User: The target is an unannotated protein from a freshwater metagenome, and the binder is a nanobody.

Target sequence: MTMLPKTPTEEFEAELNRVLTRLRSMSIEKLSSVDQVFKELSTALLQCSASLGDQAPVALPDIQPRAYVDVITVLAQDLKNAAIDETQLVAGTSALAVARRALP

Starting design: QVQLVESGGGSVQAGGSLRLSCAASGVSGRIFGSGWFRQAPGKQREFVAAINDIDDITYYADSVKGRFTITRDNAKNTMYLQMDSLKPEDTAVYYCNAYILNEGGLFKRYWGQGTQVTVSS

Structure prediction before any mutation:
């Protein structure tokens, strides 16, 4: 019996939940140590949300560690709302997986 | 300087097979997600297959499940689409695409130029 394959949205949500759970468990002190992980993930989610065609670079302002969970939550919701093809979600899921593996 | 180059398109009779390749050059970082789309004349571009380049999880459109297989070779930064049991309705231009993070934090989506697949009855 083969398992039913998950949809790209379901895989994205599962990976998002893993990352957010890990971040929520961290003290502010620990969150400060993962700023590069946060910057790479947030940039990837923003870029995956862009429509097809020409994309302008997007720079996030400096984000304090206490806001990392909220920012990732908003960016992930924006990607789910904006995605018009499956590869956007697949790439977002990959970015979440990289972040999950890089978190302590 | 990232380029995606498709190859392997051509003409085949129904029931036949083709293998498409998508080679990425200019990659200084990591590929995050890649896949194939196709567009038949007068129709919208449609999703065919994708692969999560981190975990190798694959996704397929219902119309190609069981007939097409997406794979990748990380050493060559190359993705493949094996297309078996081809049907005339698979006739289209096939486009590869990938999200790539390059050094300096530049994360962008890139597209190939497309390769024609023609399936005759």
């Amino acid at each position: 019996m083969t398992m039913l394959p998950k949809t790209p949205t379901e895989e994205f949500e599962a990976e998002l939940n893993r990352v957010l759970t890990r971040l929520r468990s961290m003290s502010i002190e620990k969150l400060s140590s993962v700023d590069q992980v946060f910057k790479e993930l947030s940039t990837a989610l923003l870029q995956c949300s862009a429509s097809l065609g020409d994309q302008a670079p997007v720079a996030l302002p400096d984000i304090q560690p206490r806001a990392y969970v909220d920012v990732i939550t908003v960016l992930a919701q924006d990607l789910k709302n904006a995605a018009i093809d499956e590869t956007q979600l697949v790439a977002g899921t990959s970015a979440l997986a990289v972040a999950r593996r890089a978190l302590p | 300087q990232v380029q995606l180059v498709e190859s392997g398109g051509g003409s085949v009779q129904a029931g036949g097979s083709l293998r498409l390749s998508c080679a990425a050059s200019g990659v200084s970082g990591r590929i995050f997600g890649s896949g194939w789309f196709r567009q038949a004349p007068g129709k919208q571009r449609e999703f065919v297959a994708a692969i999560n380049d981190i975990d190798d999880i694959t996704y397929y459109a219902d119309s190609v499940k069981g007939r097409f297989t997406i794979t990748r070779d990380n050493a060559k930064n190359t993705m493949y689409l094996q297309m078996d049991s081809l049907k005339p309705e698979d006739t289209a231009v096939y486009y590869c695409n990938a999200y790539i993070l390059n050094e300096g934090g530049l994360f962008k989506r890139y597209w190939g130029q497309g390769t024609q697949v023609t399936v005759s009855s």

How does this design sit on the target?

Reply: It lies mainly along the target helix spanning E86 to R101. Numbered sequentially, without an antibody scheme, the binder's F32 in CDR1 and N52 and I54 in CDR2 gather around target S94, while binder Y59 reaches target T7, P8, E11 and V90. In CDR3, Y99 and F107 meet a second helix at target C48. Salt bridges join binder D55 to target R101 and binder R109 to target D85. All structures and outcomes here, however plausible, are computed rather than measured.

User: What does F32H do as a first step?

Reply: It comes out about level in the prediction, so the starting design stays. Histidine keeps the contacts with target S94, A95 and V98 and adds hydrogen bonds to S94 and the A95 backbone. Binder N52 loses its own bond to S94, which may cancel the gain.

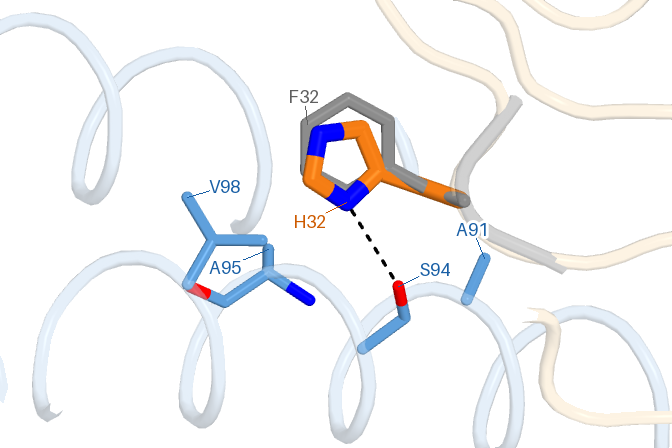
F32H beside target A91, S94, A95 and V98, with the old side chain gray, the new one orange and target residues blue. Each close-up shows one of several predicted models, with close polar atoms joined by dashes; some don't hold up in repeat predictions, and the text doesn't count them.

User: What about F32L+S34F+I54F+D55N?

Reply: This is expected to be a far weaker binder, with no reliable placement on the target. It alters both side chains resting on target V98, removes the charge facing target R101 and puts a ring where serine grazed target T87. No substitution can be singled out.

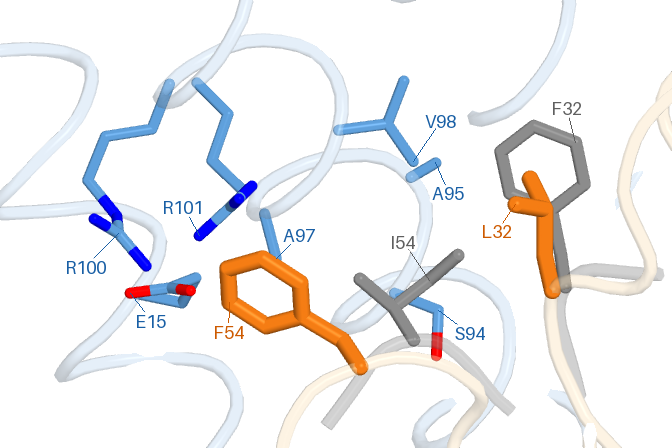
F32L and I54F near target S94, A95, V98 and R101.

User: And F32W+Y59R+Y99E+F107V?

Reply: It comes out far behind in the prediction, and its position is uncertain. Four aromatic contacts change at once, two of them to charged residues. Glutamate may be ill suited to the largely nonpolar site by target C48 and A91, but its effect is not isolated.

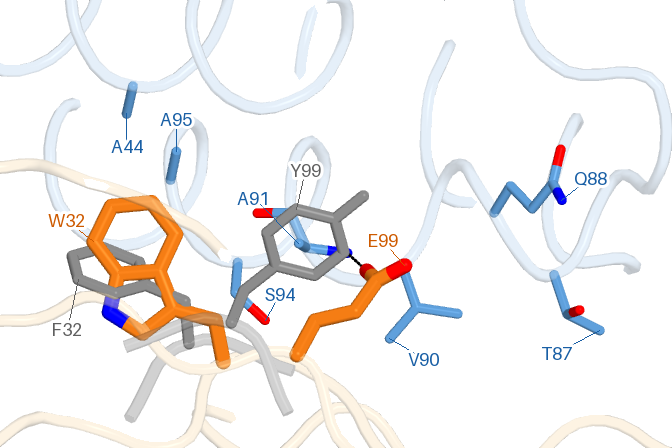
F32W and Y99E near target T87, Q88, A91 and S94.

User: How does R109F fare?

Reply: It is expected to reduce affinity greatly. This CDR3 arginine lies against target L52 and pairs with target D85. Phenylalanine cannot make that salt bridge, a likely cause, though no dependable complex emerges to confirm it.

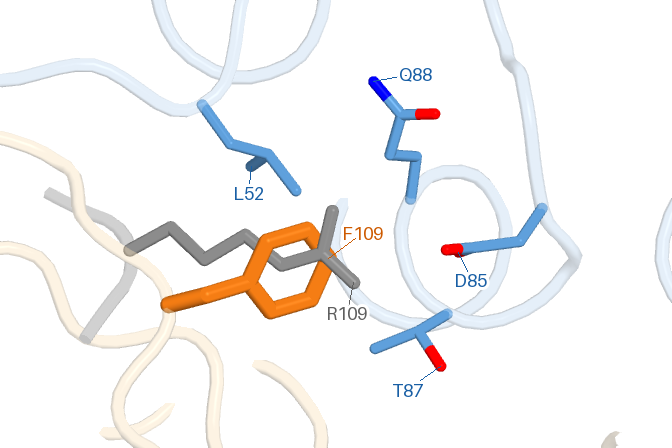
R109F beside target L52, D85, T87 and Q88.

User: What happens with Y59D?

Reply: The variant is far inferior by the score and has no settled pose. The CDR2 tyrosine covers target T7, P8, E11 and V90. Aspartate probably gives up that coverage while bringing a negative charge near E11.

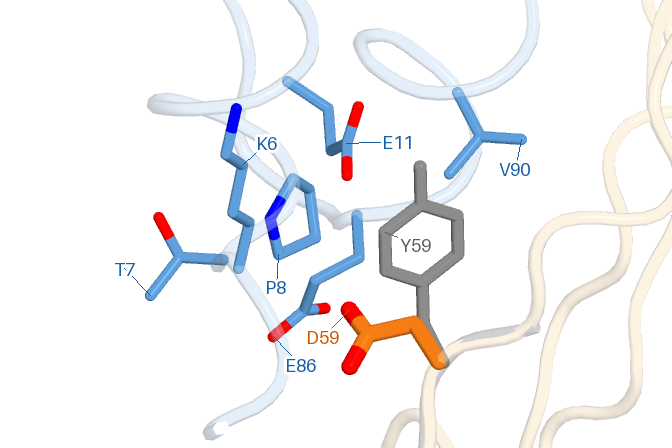
Y59D, laid onto the earlier design's pose, near target T7, P8, E11 and V90.

User: What about G33L in CDR1?

Reply: It falls far behind in the prediction, leaving the binding mode unclear. Glycine only brushes target T87, V90, A91 and S94, and the gap there may be too shallow for leucine.

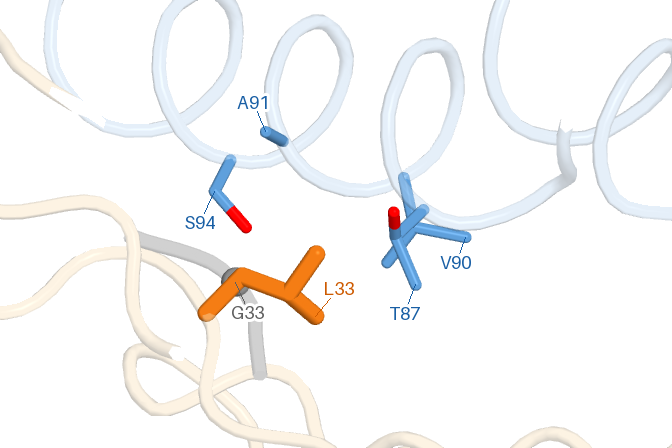
G33L facing target T87, V90, A91 and S94.

User: And G33I?

Reply: This too is expected to be a much weaker binder, without a trustworthy pose. Isoleucine branches close to the backbone and plausibly crowds the same helix face.

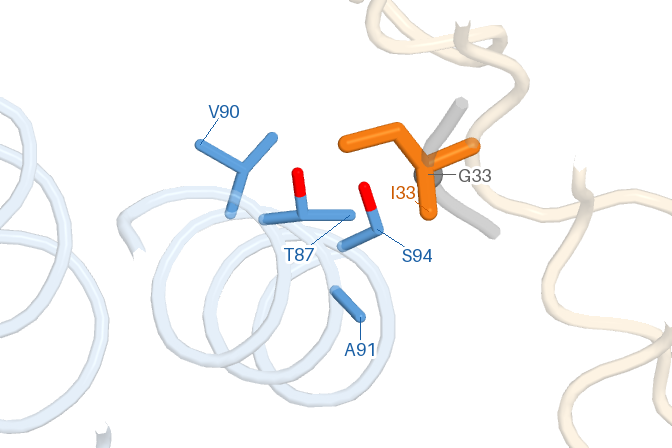
G33I facing target T87, V90, A91 and S94.

User: And G33A?

Reply: It is expected to enhance affinity and becomes the best design so far. Alanine nestles against target V90 and A91, suggesting room for a methyl group but not for the larger side chains. The gain comes even though binder D55 now sits near the like-charged target E15.

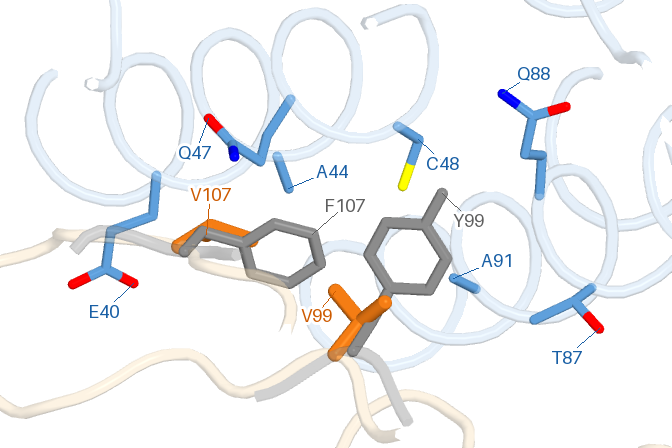
G33A facing target T87, V90, A91 and S94.

User: Where does N52L+D55M+Y99V+F107V fit in?

Reply: That step precedes G33A, and it is far inferior by the score to the starting design, with no convincing placement. It removes the polar groups that engage target S94 and R101 and shrinks both rings next to target C48. Any of these losses could contribute.

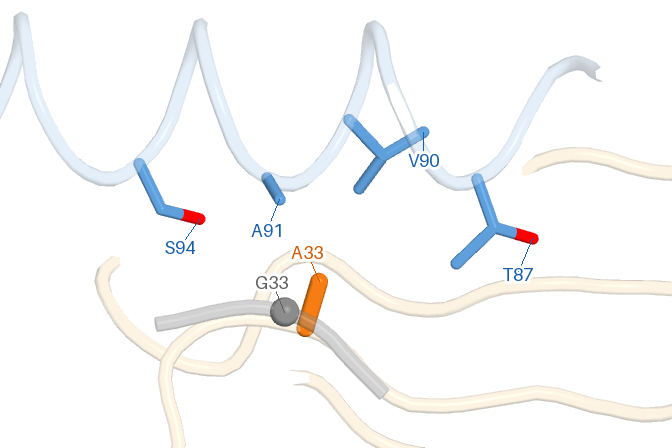
G33A beside target T87, V90, A91 and S94.

User: With G33A carried forward, what does I54W do?

Reply: It comes out far behind in the prediction. Isoleucine rests on target S94 and V98, whereas tryptophan shifts to target A97 and R101, and binder N52 loses its hold on S94. Binder R30 and W111 gain contacts with target V98 and L52, respectively, but these apparently cannot offset the disruption around S94.

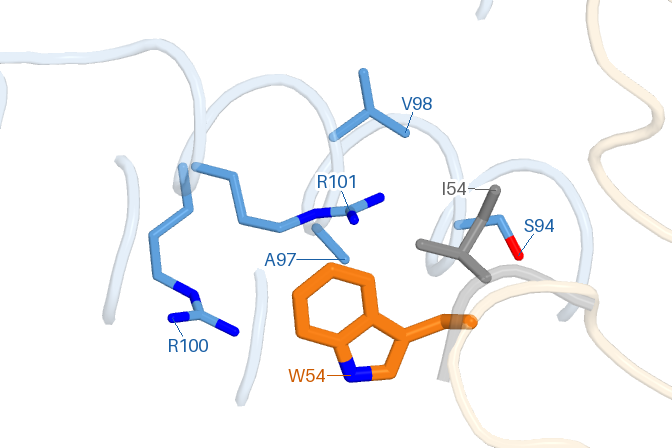
I54W near target S94, A97, V98 and R101.

User: How about I57S in CDR2?

Reply: This is expected to be a stronger binder, and it is kept. Isoleucine only skims target E11, and serine makes no lasting contact. Binder N52 moves its packing from target S94 to V90, while binder D55 leaves both target E15 and its salt bridge with target R101. Less repulsion may help, but the contacts do not clearly explain the gain.

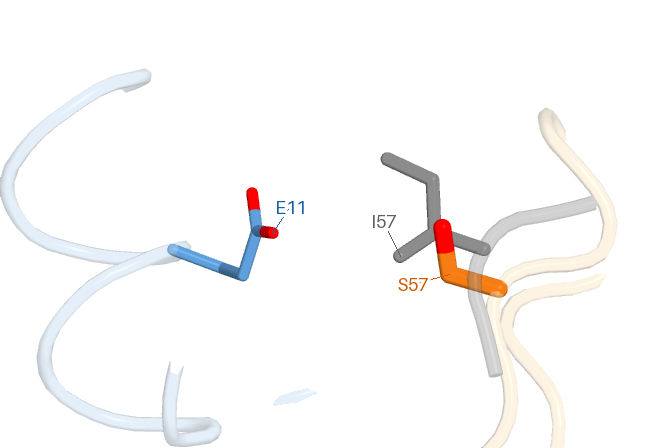
I57S near target E11.

User: What does D53E do on top of G33A+I57S?

Reply: Predicted affinity is essentially unchanged, so it is not kept. Either acid makes only glancing contact with target S94, and the extra length seems to reach nothing new.

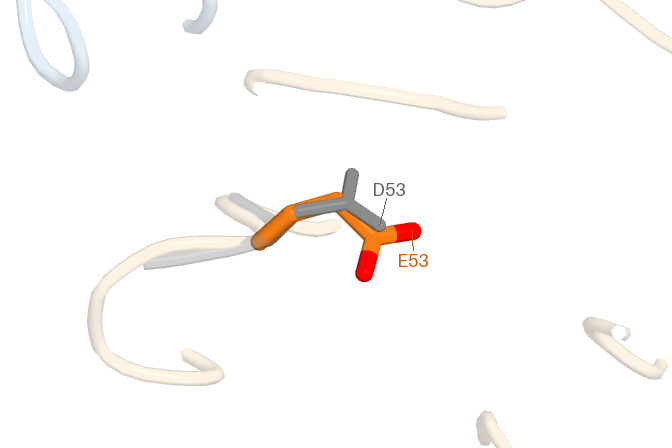
D53E, with no target residue close enough to be drawn.

User: And F32Y+D55L+Y99I+L106I?

Reply: It is superior by the score and becomes the best design so far. Y32 keeps the old ring's contacts and adds target A91. L55 lies against target E11, E15 and A97, where aspartate had no stable partner; an uncharged side chain plausibly suits those acidic neighbours better. I99 keeps target T87 and A91 and trades C48 for L52 and Q88, while I106 reaches target P57 from a previously unengaged position.

Elsewhere, binder F37 gains target T87, binder N52 packs against target S94 again, and binder I54 forms a backbone hydrogen bond with target R101. The credit belongs to the four substitutions together.

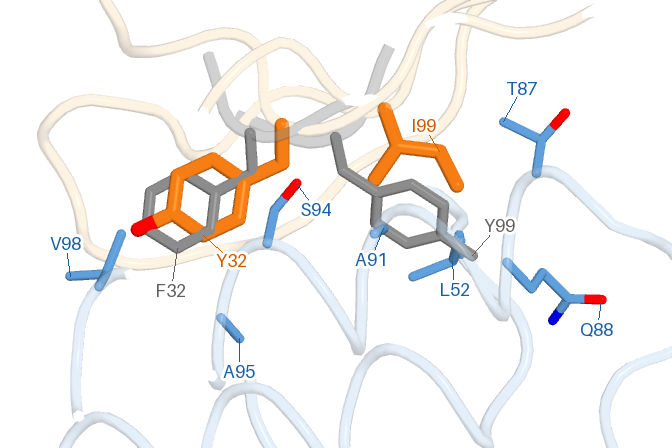
F32Y and Y99I near target L52, Q88, A91, S94 and V98.

User: From there, what about A33D+I51Y+Y59F+F107I?

Reply: It is expected to reduce affinity sharply, and no reliable complex results. Aspartate puts a charge in the tight spot by target V90 and A91, and tyrosine adds bulk near V90. Y59F removes the hydroxyl, presumably breaking the hydrogen bond that binder Y59 now makes to target E11, while F107I replaces the ring on target A44 and Q47. This step cannot separate their effects.

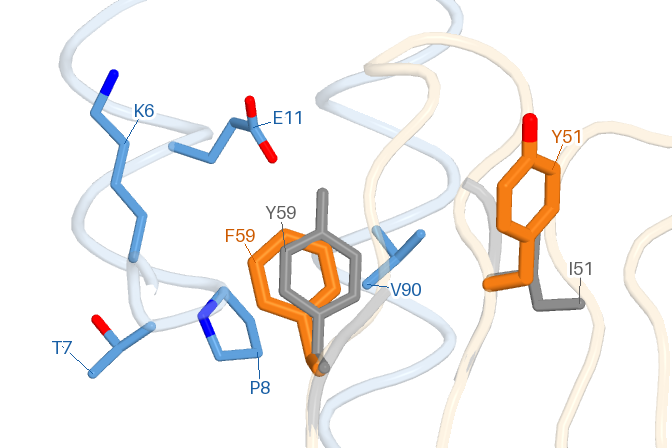
Y59F and I51Y, laid onto the earlier design's pose, near target T7, P8, E11 and V90.

User: What does D53E do in the current background?

Reply: It again comes out about even in the prediction and is left out. Both side chains remain at the fringe of target S94.

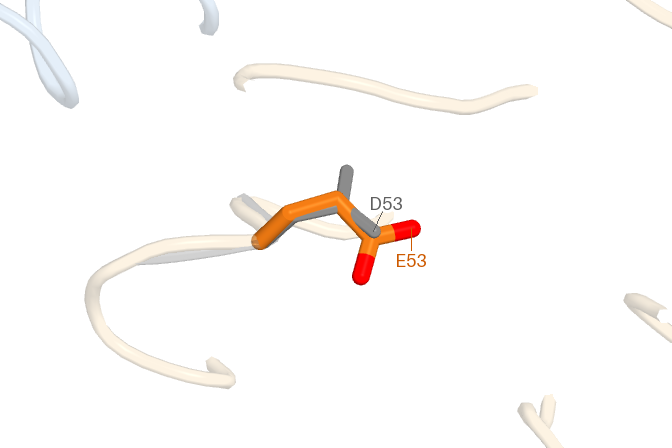
D53E, with no target residue near enough to show.

User: And F107I alone?

Reply: It is about equal by the score, so F107 stays. Isoleucine preserves the packing with target A44 and Q47 and the backbone hydrogen bond to Q47, and adds target C48. Binder R109 gains a hydrogen bond to target T87, while binder N52 loses packing against target S94. This suggests that the earlier combined loss involved the other substitutions.

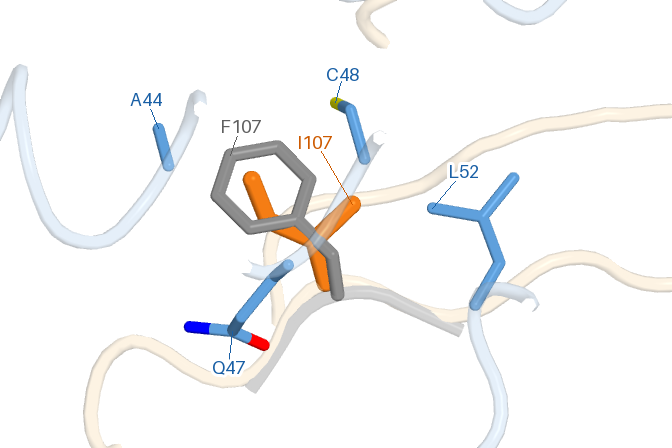
F107I beside target A44, Q47, C48 and L52.

User: Which design is best overall?

Reply: The one carrying F32Y+G33A+D55L+I57S+Y99I+L106I, which comes out far ahead of the start in the prediction and has a confidently modelled interface.

Final design: QVQLVESGGGSVQAGGSLRLSCAASGVSGRIYASGWFRQAPGKQREFVAAINDILDSTYYADSVKGRFTITRDNAKNTMYLQMDSLKPEDTAVYYCNAIILNEGGIFKRYWGQGTQVTVSS

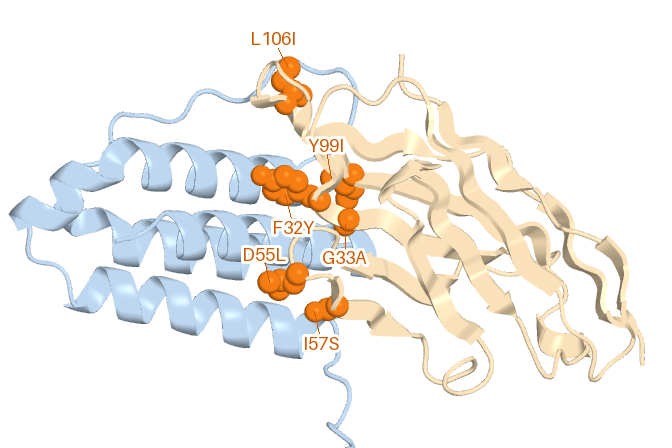
The whole final complex, with the target pale blue, the binder pale orange and side chains that differ from the start as orange spheres.

User: What does this target want from a binder?

Reply: The predictions favor a close fit along the helix around target S94: alanine at binder position 33, a ring at 32, a hydrogen-bonding N52 and isoleucine at 54. They also favor keeping binder Y59 by target E11 and binder R109 paired with target D85. A small polar serine suits binder position 57, and aliphatic residues at 55, 99 and 106 do well as a group with Y32. Position 107 accepts phenylalanine or isoleucine, and 53 either acid.

On the binder, the predictions argue against leucine or isoleucine at 33, tryptophan at 54, aspartate at 59, and exchanging the positive charge at 109 for phenylalanine.